# Substitutions in a nanobody against a dihydrodipicolinate synthase family protein

The target was a dihydrodipicolinate synthase family protein from Streptosporangiaceae.

Target sequence, possibly a single domain: MRQLAEVATIVAAAGATADWLYHLKGEMCALRVIKEGVISVPVMIPADPDRDPELFREALKRLEAVVERMSQ

Starting nanobody (VHH), numbered sequentially along the chain: EVKLVESGGGLVQPGGSLRLSCAASGFTSSPFYMGWYRQTPGKQRDLVADIFLDGSTFYGDSVKGRFTISRDNTKNTVYLQMNSLKPEDTAVYYCAAMGPSRSAPVYWGQGTQVTVSS

Folding the sequences together gives this model.
Amino acid sequence: MRQLAEVATIVAAAGATADWLYHLKGEMCALRVIKEGVISVPVMIPADPDRDPELFREALKRLEAVVERMSQ
Amino acid sequence: EVKLVESGGGLVQPGGSLRLSCAASGFTSSPFYMGWYRQTPGKQRDLVADIFLDGSTFYGDSVKGRFTISRDNTKNTVYLQMNSLKPEDTAVYYCAAMGPSRSAPVYWGQGTQVTVSS
Repeated sequence: MRQLAEVATIVAAAGATADWLYHLKGEMCALRVIKEGVISVPVMIPADPDRDPELFREALKRLEAVVERMSQ
Repeated sequence: EVKLVESGGGLVQPGGSLRLSCAASGFTSSPFYMGWYRQTPGKQRDLVADIFLDGSTFYGDSVKGRFTISRDNTKNTVYLQMNSLKPEDTAVYYCAAMGPSRSAPVYWGQGTQVTVSS
């Protein structure tokens, strides 16, 4: 739930949308970024940012890198 | 070390079929994600099809109904059956995989050329 707001902020700031694909039994979520018809590889986001805040921050950095690549 | 090896590409006439394979080695457990992407010069890689460890699949709109993705978890191998091939399917096809690692890097193969031409 909370990770959705931060993910949505990053994706929206890049002019993209996100589609959630897969959930690993409460551990990790997979999402796909879509921008101007281009579909990204899945990005893995921890389901609970409080369990491992560093992993969540790293996941957000990877998401940012994916959306940046899609803008080029 | 993780390594992906694609095979099955080649030259085929419109309406023909090809079957691509991608063997993944170096994963300590089955990849939770495997997929096929394709790229033409000057363009970004486009999703063709992907499949998760639970068997769920997704297809790009341009290949739905013509292509089928499947996987053999005992061999960590993903397959792409390509039927009713069209000239616009011409591209380099890349295999992608992600393990269950918490860092979840995407691994790519070197690509295999598919050419659909009369």

All structures and binding effects described here were computed, and none should be taken as an experimental finding.

## The CDR2 and CDR3 loops

With glutamine introduced in place of Asp50, the predicted affinity of the binder for the target fell. This CDR2 aspartate had only grazed target Arg32, yet the mutant could not be placed reliably on the target. A negative charge near that arginine may have mattered more than the light contact suggested.

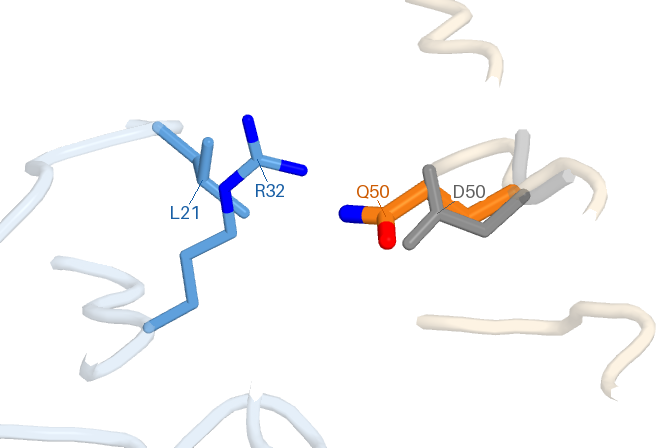
Glutamine (orange) in place of binder Asp50 (gray), with target Leu21 and Arg32 in blue. Only one of the repeated predictions is pictured each time, with dashes for its possible hydrogen bonds; the discussion ignores those that don't recur across predictions.

Once tyrosine replaced Asp50 and phenylalanine replaced Arg102, the modelled interaction weakened. Binder Arg102, in CDR3, had rested against target Leu55, and the mutant had no dependable binding geometry. Both substitutions exchanged a charge for an aromatic ring, and their effects could not be separated.

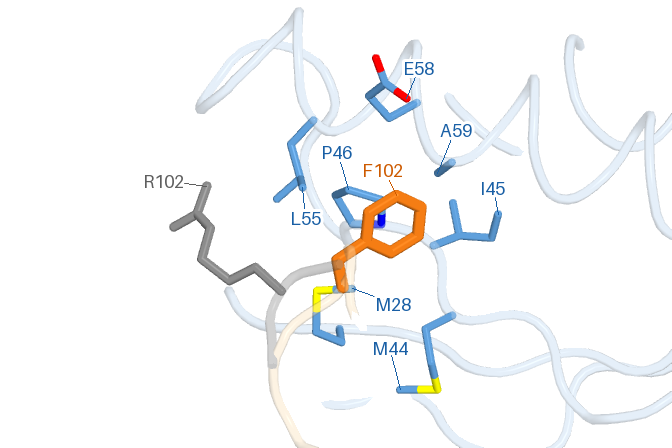
Phenylalanine in place of Arg102, with target Met28, Met44, Leu55 and Glu58.

Tyrosine in place of Asp50, combined with histidine in place of Ala104, reduced predicted binding. The small CDR3 alanine had lain against target Met44, whereas the mutant's contacts were uncertain. Every mutant lacking Asp50 had fared worse, consistent with a preference for the acid.

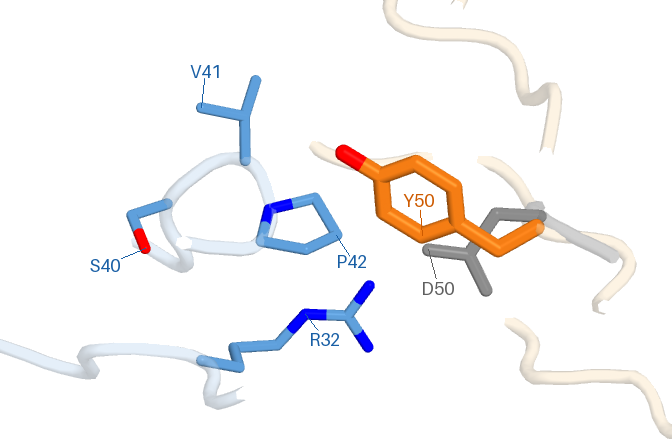
Tyrosine in place of Asp50, superimposed on the earlier design's pose, with target Arg32, Ser40, Val41 and Pro42.

For arginine in place of Phe58 together with serine in place of Arg102, computed binding was lower. In the starting design, still the incumbent, these CDR2 and CDR3 residues had covered target Leu21 and Leu55, respectively. Lost nonpolar packing was a plausible cause, but no trustworthy pose emerged to confirm it.

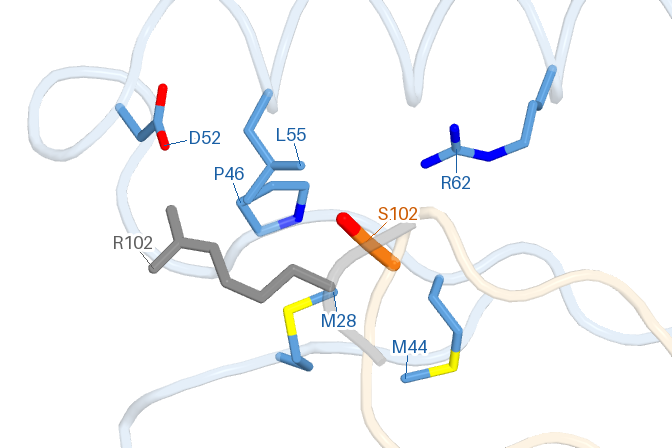
Serine in place of Arg102, with target Met28, Asp52, Leu55 and Arg62.

With glycine in place of Ala104, the binder was predicted to hold the target more firmly, and this mutant became the incumbent. Glycine gave up the alanine's contact with target Met44 and found no stable partner. Elsewhere, binder Phe58 gained packing against target Ile39, and binder Arg102 left target Leu55 for a salt bridge with Glu27. The benefit therefore seemed indirect, perhaps because a smaller, more flexible residue let CDR3 settle differently.

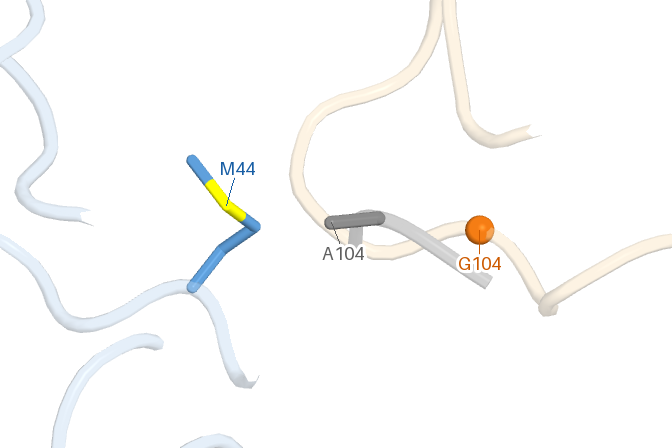
Glycine in place of Ala104, with target Met44.

Isoleucine in place of Phe52, introduced with alanine in place of Ser103, made predicted affinity fall sharply. The CDR2 ring had lain against target Tyr22 and Ala30, while the CDR3 serine had only skimmed target Leu55, Glu58 and Arg62. The mutant's pose was unresolved. Exchanging a flat ring for a branched chain was the likelier cause, although it was not tested alone.

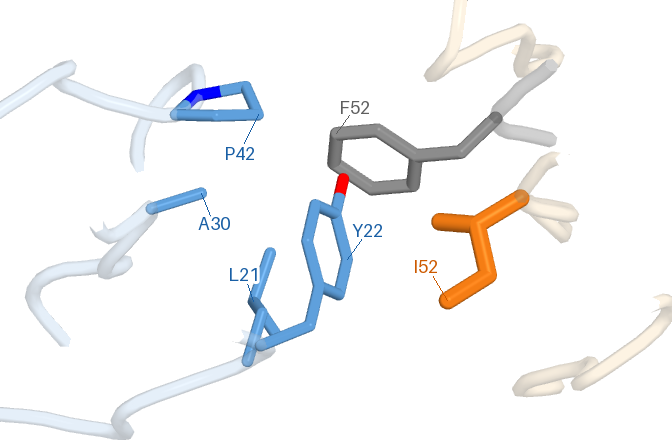
Isoleucine in place of Phe52, with target Leu21, Tyr22, Ala30 and Pro42.

## Aromatic contacts and the tip of CDR3

Once tryptophan replaced Phe52 and tyrosine replaced Val106, the modelled interaction strengthened, and both substitutions joined Gly104 in the incumbent. Binder Trp52 retained target Ala30 and met His23 and Pro42 instead of Tyr22. In CDR3, Tyr106 kept the valine's contact with target Val41 and added a hydrogen bond to the Pro42 backbone. Broader ring packing and the new polar bond could each have contributed.

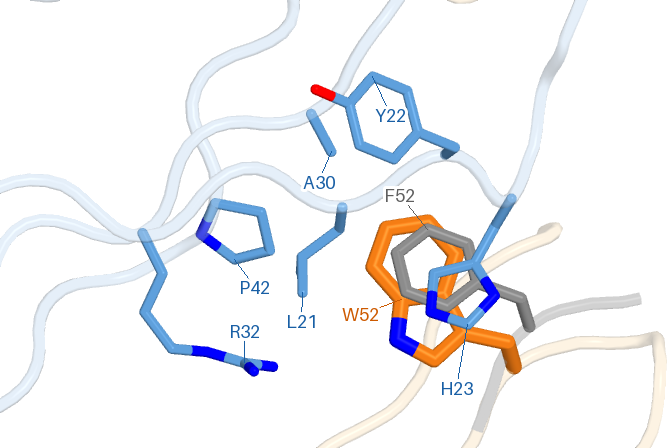
Tryptophan in place of Phe52, with target Tyr22, His23, Ala30 and Pro42.

In this binder, tyrosine in place of Phe58 plus glycine in place of Ser103 reduced predicted binding. The tyrosine lay against target Arg32 and Ile39, as the incumbent's phenylalanine had. The glycine formed a backbone hydrogen bond to target Arg62, where serine had only brushed Leu55 and Arg62. These contacts did not explain the decline.

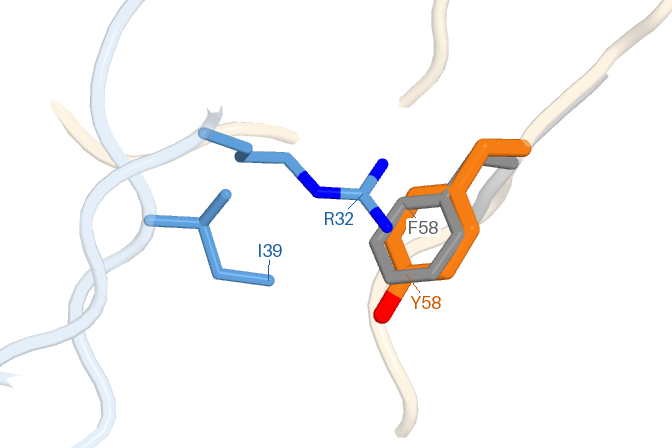
Tyrosine in place of Phe58, with target Arg32 and Ile39.

For tyrosines in place of both Phe32 and Phe58, expected binding was lower. The ring at binder position 32, in CDR1, stayed against target Leu24 and Met44, while that at 58 kept target Arg32 but lost Ile39. Neither hydroxyl gained a hydrogen bond to the target, so placing them near nonpolar surface may have carried an unrewarded cost.

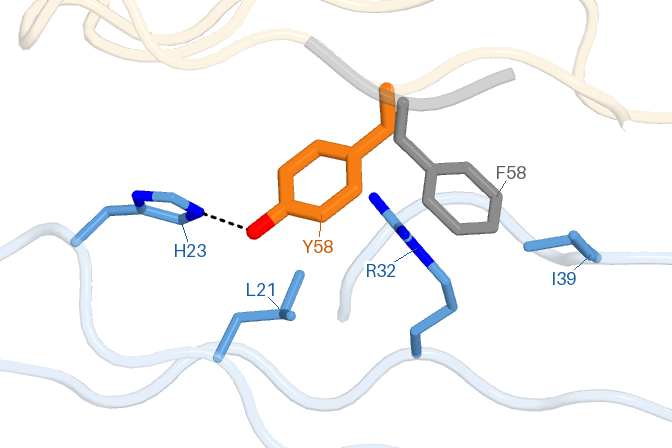
Tyrosine in place of Phe58, with target Leu21, His23, Arg32 and Ile39.

With tryptophan in place of Phe32 and serine in place of Asp54, the modelled binder held the target less firmly. Tryptophan kept target Leu24 but lost Met44, and serine dropped the CDR2 aspartate's faint contact with target His23. In the binder's framework, Asp46 lost its packing with target Val38, and both Asp46 and Leu47 lost hydrogen bonds to the target Ile39 backbone. These distant losses suggested a shift in how the whole nanobody sat.

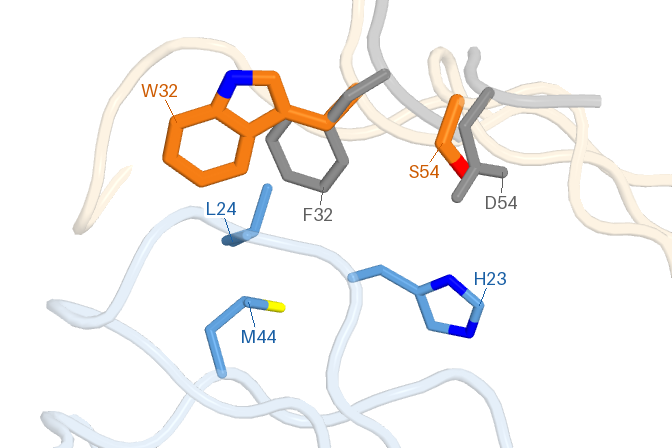
Tryptophan in place of Phe32 and serine in place of Asp54, with target His23, Leu24 and Met44.

With lysine introduced in place of Arg102 and phenylalanine in place of Tyr106, predicted affinity fell. The incumbent's arginine had lain along target Leu24 and Met28, whereas lysine kept Met28 and formed a salt bridge with Glu27. Phenylalanine covered target Val41 and Pro42 but, lacking a hydroxyl, lost the hydrogen bond to the Pro42 backbone. The new salt bridge apparently did not offset the combined losses.

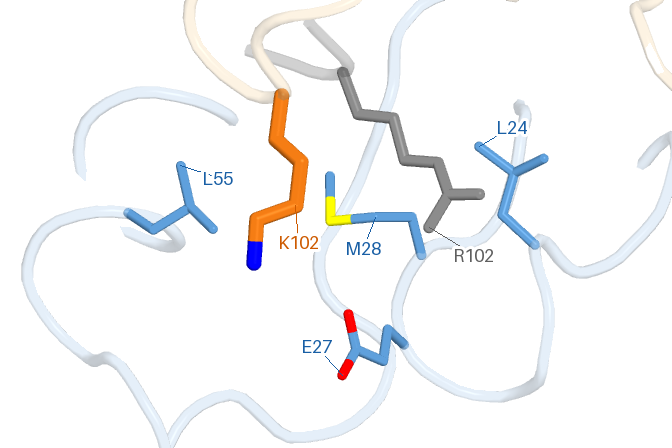
Lysine in place of Arg102, with target Leu24, Glu27, Met28 and Leu55.

Once glycine alone was introduced in place of Ser103, the computed interaction weakened. A backbone hydrogen bond to target Arg62 again replaced the serine's glancing contacts with Leu55 and Arg62, so the contacts offered no clear reason. Glycine may have made this version of the loop costlier to order.

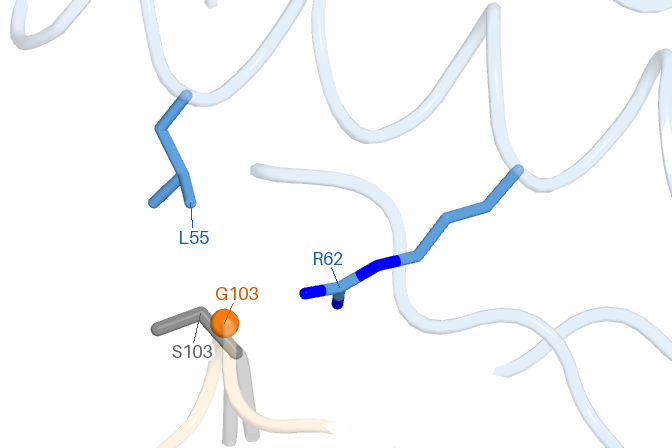
Glycine in place of Ser103, with target Leu55 and Arg62.

On its own, tyrosine in place of Phe58 left predicted binding about the same, and the incumbent was retained. Either ring rested against target Arg32 and Ile39. The hydroxyl thus appeared tolerated, which pointed to binder Gly103 and Tyr32 as the likelier liabilities in the earlier pairings.

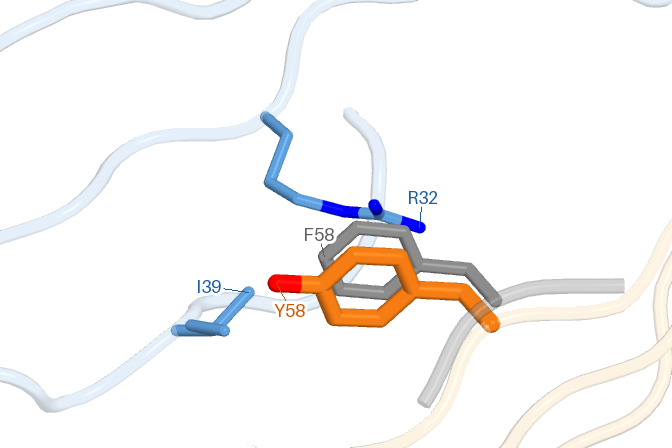
Tyrosine in place of Phe58, with target Arg32 and Ile39.

## Contacts along target residues 38 to 42

For phenylalanine in place of Trp52 together with leucine in place of Tyr106, computed binding was far lower. The tryptophan had spanned target His23, Ala30 and Pro42, and the tyrosine had engaged Val41 and the Pro42 backbone. The mutant could not be positioned with any certainty, possibly because both substitutions withdrew support from the same target loop.

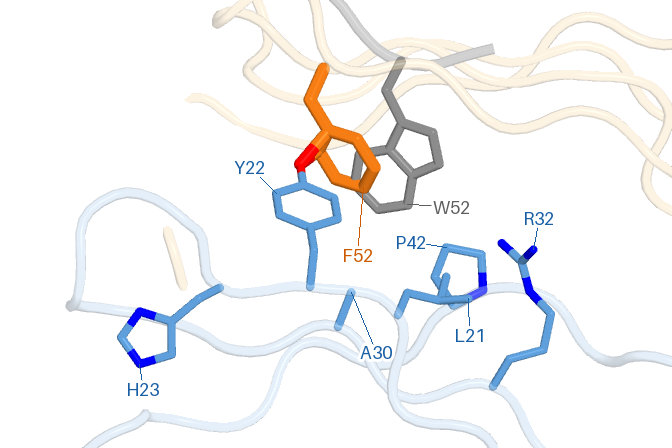
Phenylalanine in place of Trp52, with target Tyr22, His23, Ala30 and Pro42.

With only leucine in place of Tyr106, the binder was predicted to hold the target far less firmly. Leucine still met target Val41 but could not supply the hydrogen bond to Pro42. Binder Asp54 gained target Tyr22, but framework Gln44 lost target Met70, and framework Asp46 lost target Val38 and the Ile39 backbone. The tyrosine therefore seemed to stabilize the interface well beyond its own contacts.

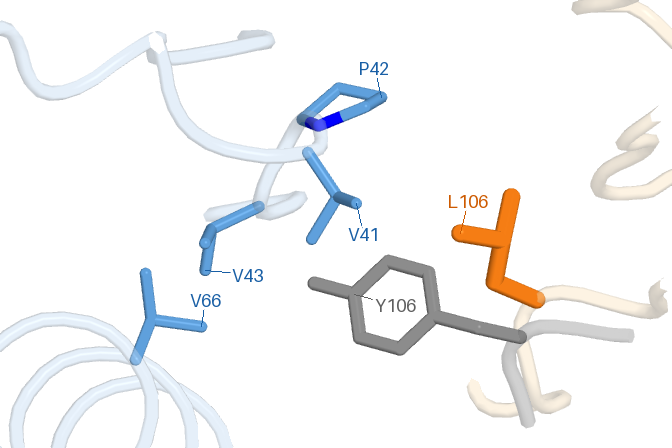
Leucine in place of Tyr106, with target Val41, Pro42, Val43 and Val66.

With lysine introduced in place of Phe58 and leucine in place of Tyr106, predicted affinity fell steeply. Lysine kept target Arg32 but not Ile39, leucine kept only target Val41, and the same framework contacts of Gln44 and Asp46 disappeared. Because leucine alone had caused a large decline, the lysine's share was unclear.

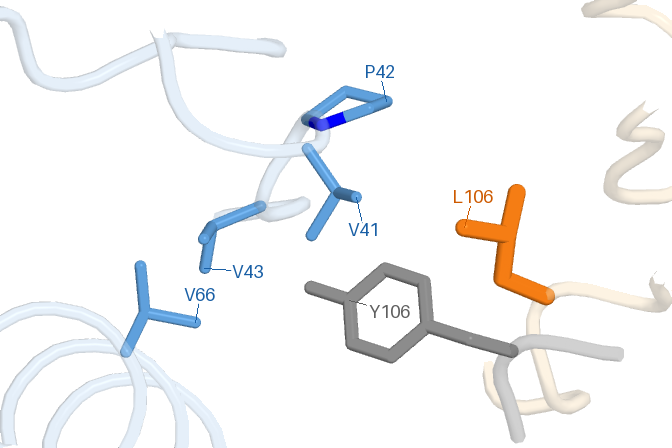
Leucine in place of Tyr106, with target Val41, Pro42, Val43 and Val66.

## CDR3 positions 100 to 106

Once glycines were introduced in place of Pro100 and Ser103, the modelled interaction strengthened, and this mutant became the incumbent. Binder position 100 had no persistent target contact before or after, and position 103 remained marginal, brushing target Met44 and Arg62 instead of Leu55 and Arg62. Binder Tyr37 gained packing with target Ser40, and binder Arg102 formed a salt bridge with target Asp52. In exchange, binder Phe32, Met98 and Arg102 lost target Met44, Pro42 and Met28, respectively. Since Gly103 alone had been unfavorable, removing the rigid proline may have let the loop rearrange, although Gly100 was never tested separately.

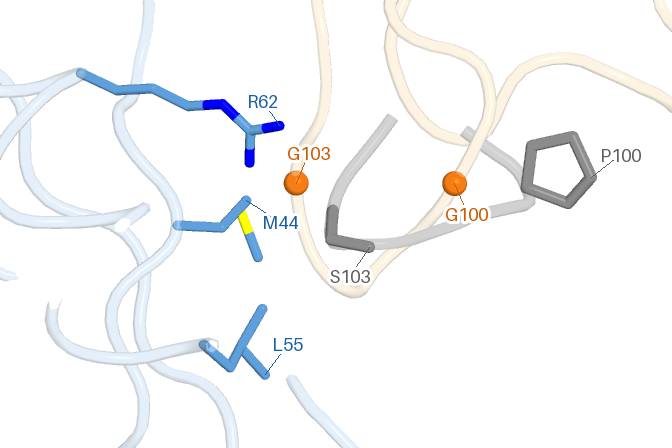
Glycines in place of Pro100 and Ser103, with target Met44, Leu55 and Arg62.

In this binder, leucine in place of Tyr106 greatly reduced predicted binding. Tyrosine had covered target Val41 and Pro42 and bonded to the Pro42 backbone, whereas leucine retained only Val41. Binder Tyr37 lost target Ser40, and binder Leu47 lost its backbone bond with target Ile39. Binder Gln44 moved its hydrogen bond from the backbone of target Gln72 to that of Met70, and binder Phe32 gained target Tyr22 and Met44, evidently without compensating.

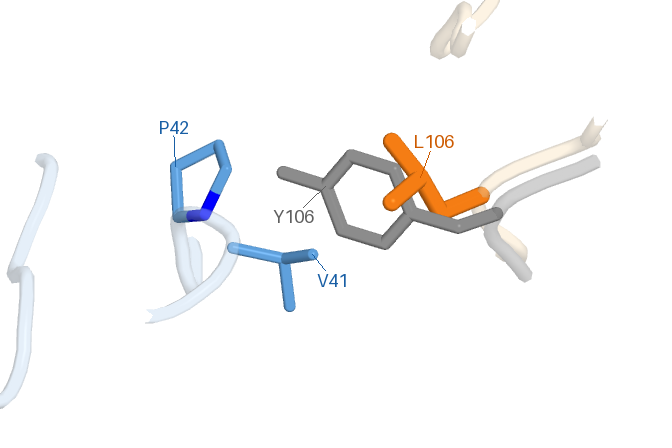
Leucine in place of Tyr106, with target Val41 and Pro42.

For serine in place of Gly103 together with lysine in place of Gly104, expected binding was far lower. Both glycines had lightly touched target Arg62, and Gly103 also Met44, but neither replacement found a lasting partner. Binder Met98 and Pro105 gained target Pro42 and Arg62, respectively, while binder Tyr37 lost target Ser40 and binder Gln44 lost its bond to target Gln72. The added side chains may have disfavored a loop shape that the glycines allowed.

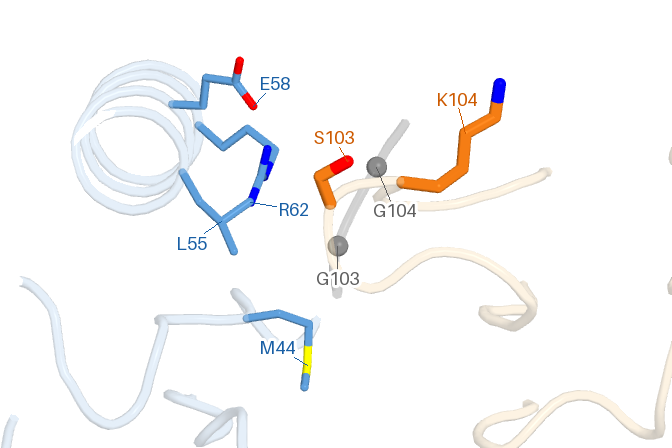
Serine in place of Gly103 and lysine in place of Gly104, with target Met44, Leu55, Glu58 and Arg62.

## The interface as a whole

The best design carried tryptophan in place of Phe52, tyrosine in place of Val106, and glycines in place of Pro100, Ser103 and Ala104. Its predicted binding was far better than that of the starting nanobody, and its interface was modelled with confidence.

Final sequence: EVKLVESGGGLVQPGGSLRLSCAASGFTSSPFYMGWYRQTPGKQRDLVADIWLDGSTFYGDSVKGRFTISRDNTKNTVYLQMNSLKPEDTAVYYCAAMGGSRGGPYYWGQGTQVTVSS

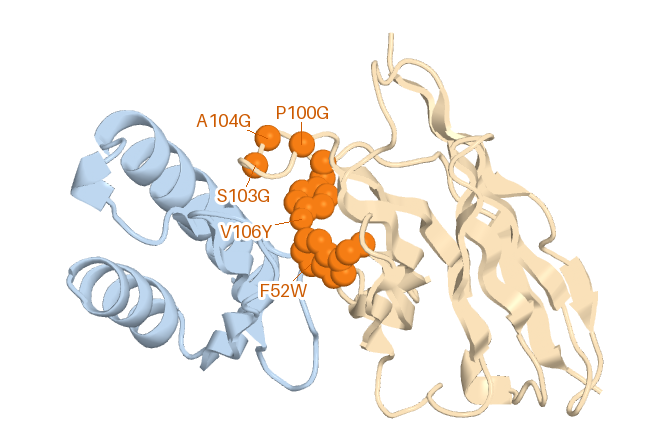
The whole final complex, with the target in pale blue, the binder in pale orange and side chains that differ from the start as orange spheres.

The predictions favored a binder that gripped the target loop from Val38 to Pro42. The best-supported requirement was tyrosine at binder position 106, which combined ring packing with a hydrogen bond to the target backbone. A large aromatic at 52 covered target His23, Ala30, Pro42 and Met44, although tryptophan's benefit was never isolated. Framework Tyr37, Asp46, Leu47 and Trp108, along with CDR1 Tyr33, also lined the loop, while binder Gln44 bonded to the backbone of target Arg69 and Gln72. None of these supporting residues was varied.

Around this core, the models favored aspartate at binder position 50, which ultimately formed a salt bridge with target Arg32, and either phenylalanine or tyrosine at 58. On the weaker evidence of paired substitutions, they also favored phenylalanine at 32 against target Leu24 and arginine at 102 opposite target Asp52. In CDR3 they preferred glycine at 104, and glycine at 103 only alongside glycine at 100.

The predictions argued most clearly against leucine at 106, and also against removing the charge at 50. Isoleucine at 52, larger rings at 32 and bulky residues at 104 appeared only in unfavorable double mutants and were probably best avoided.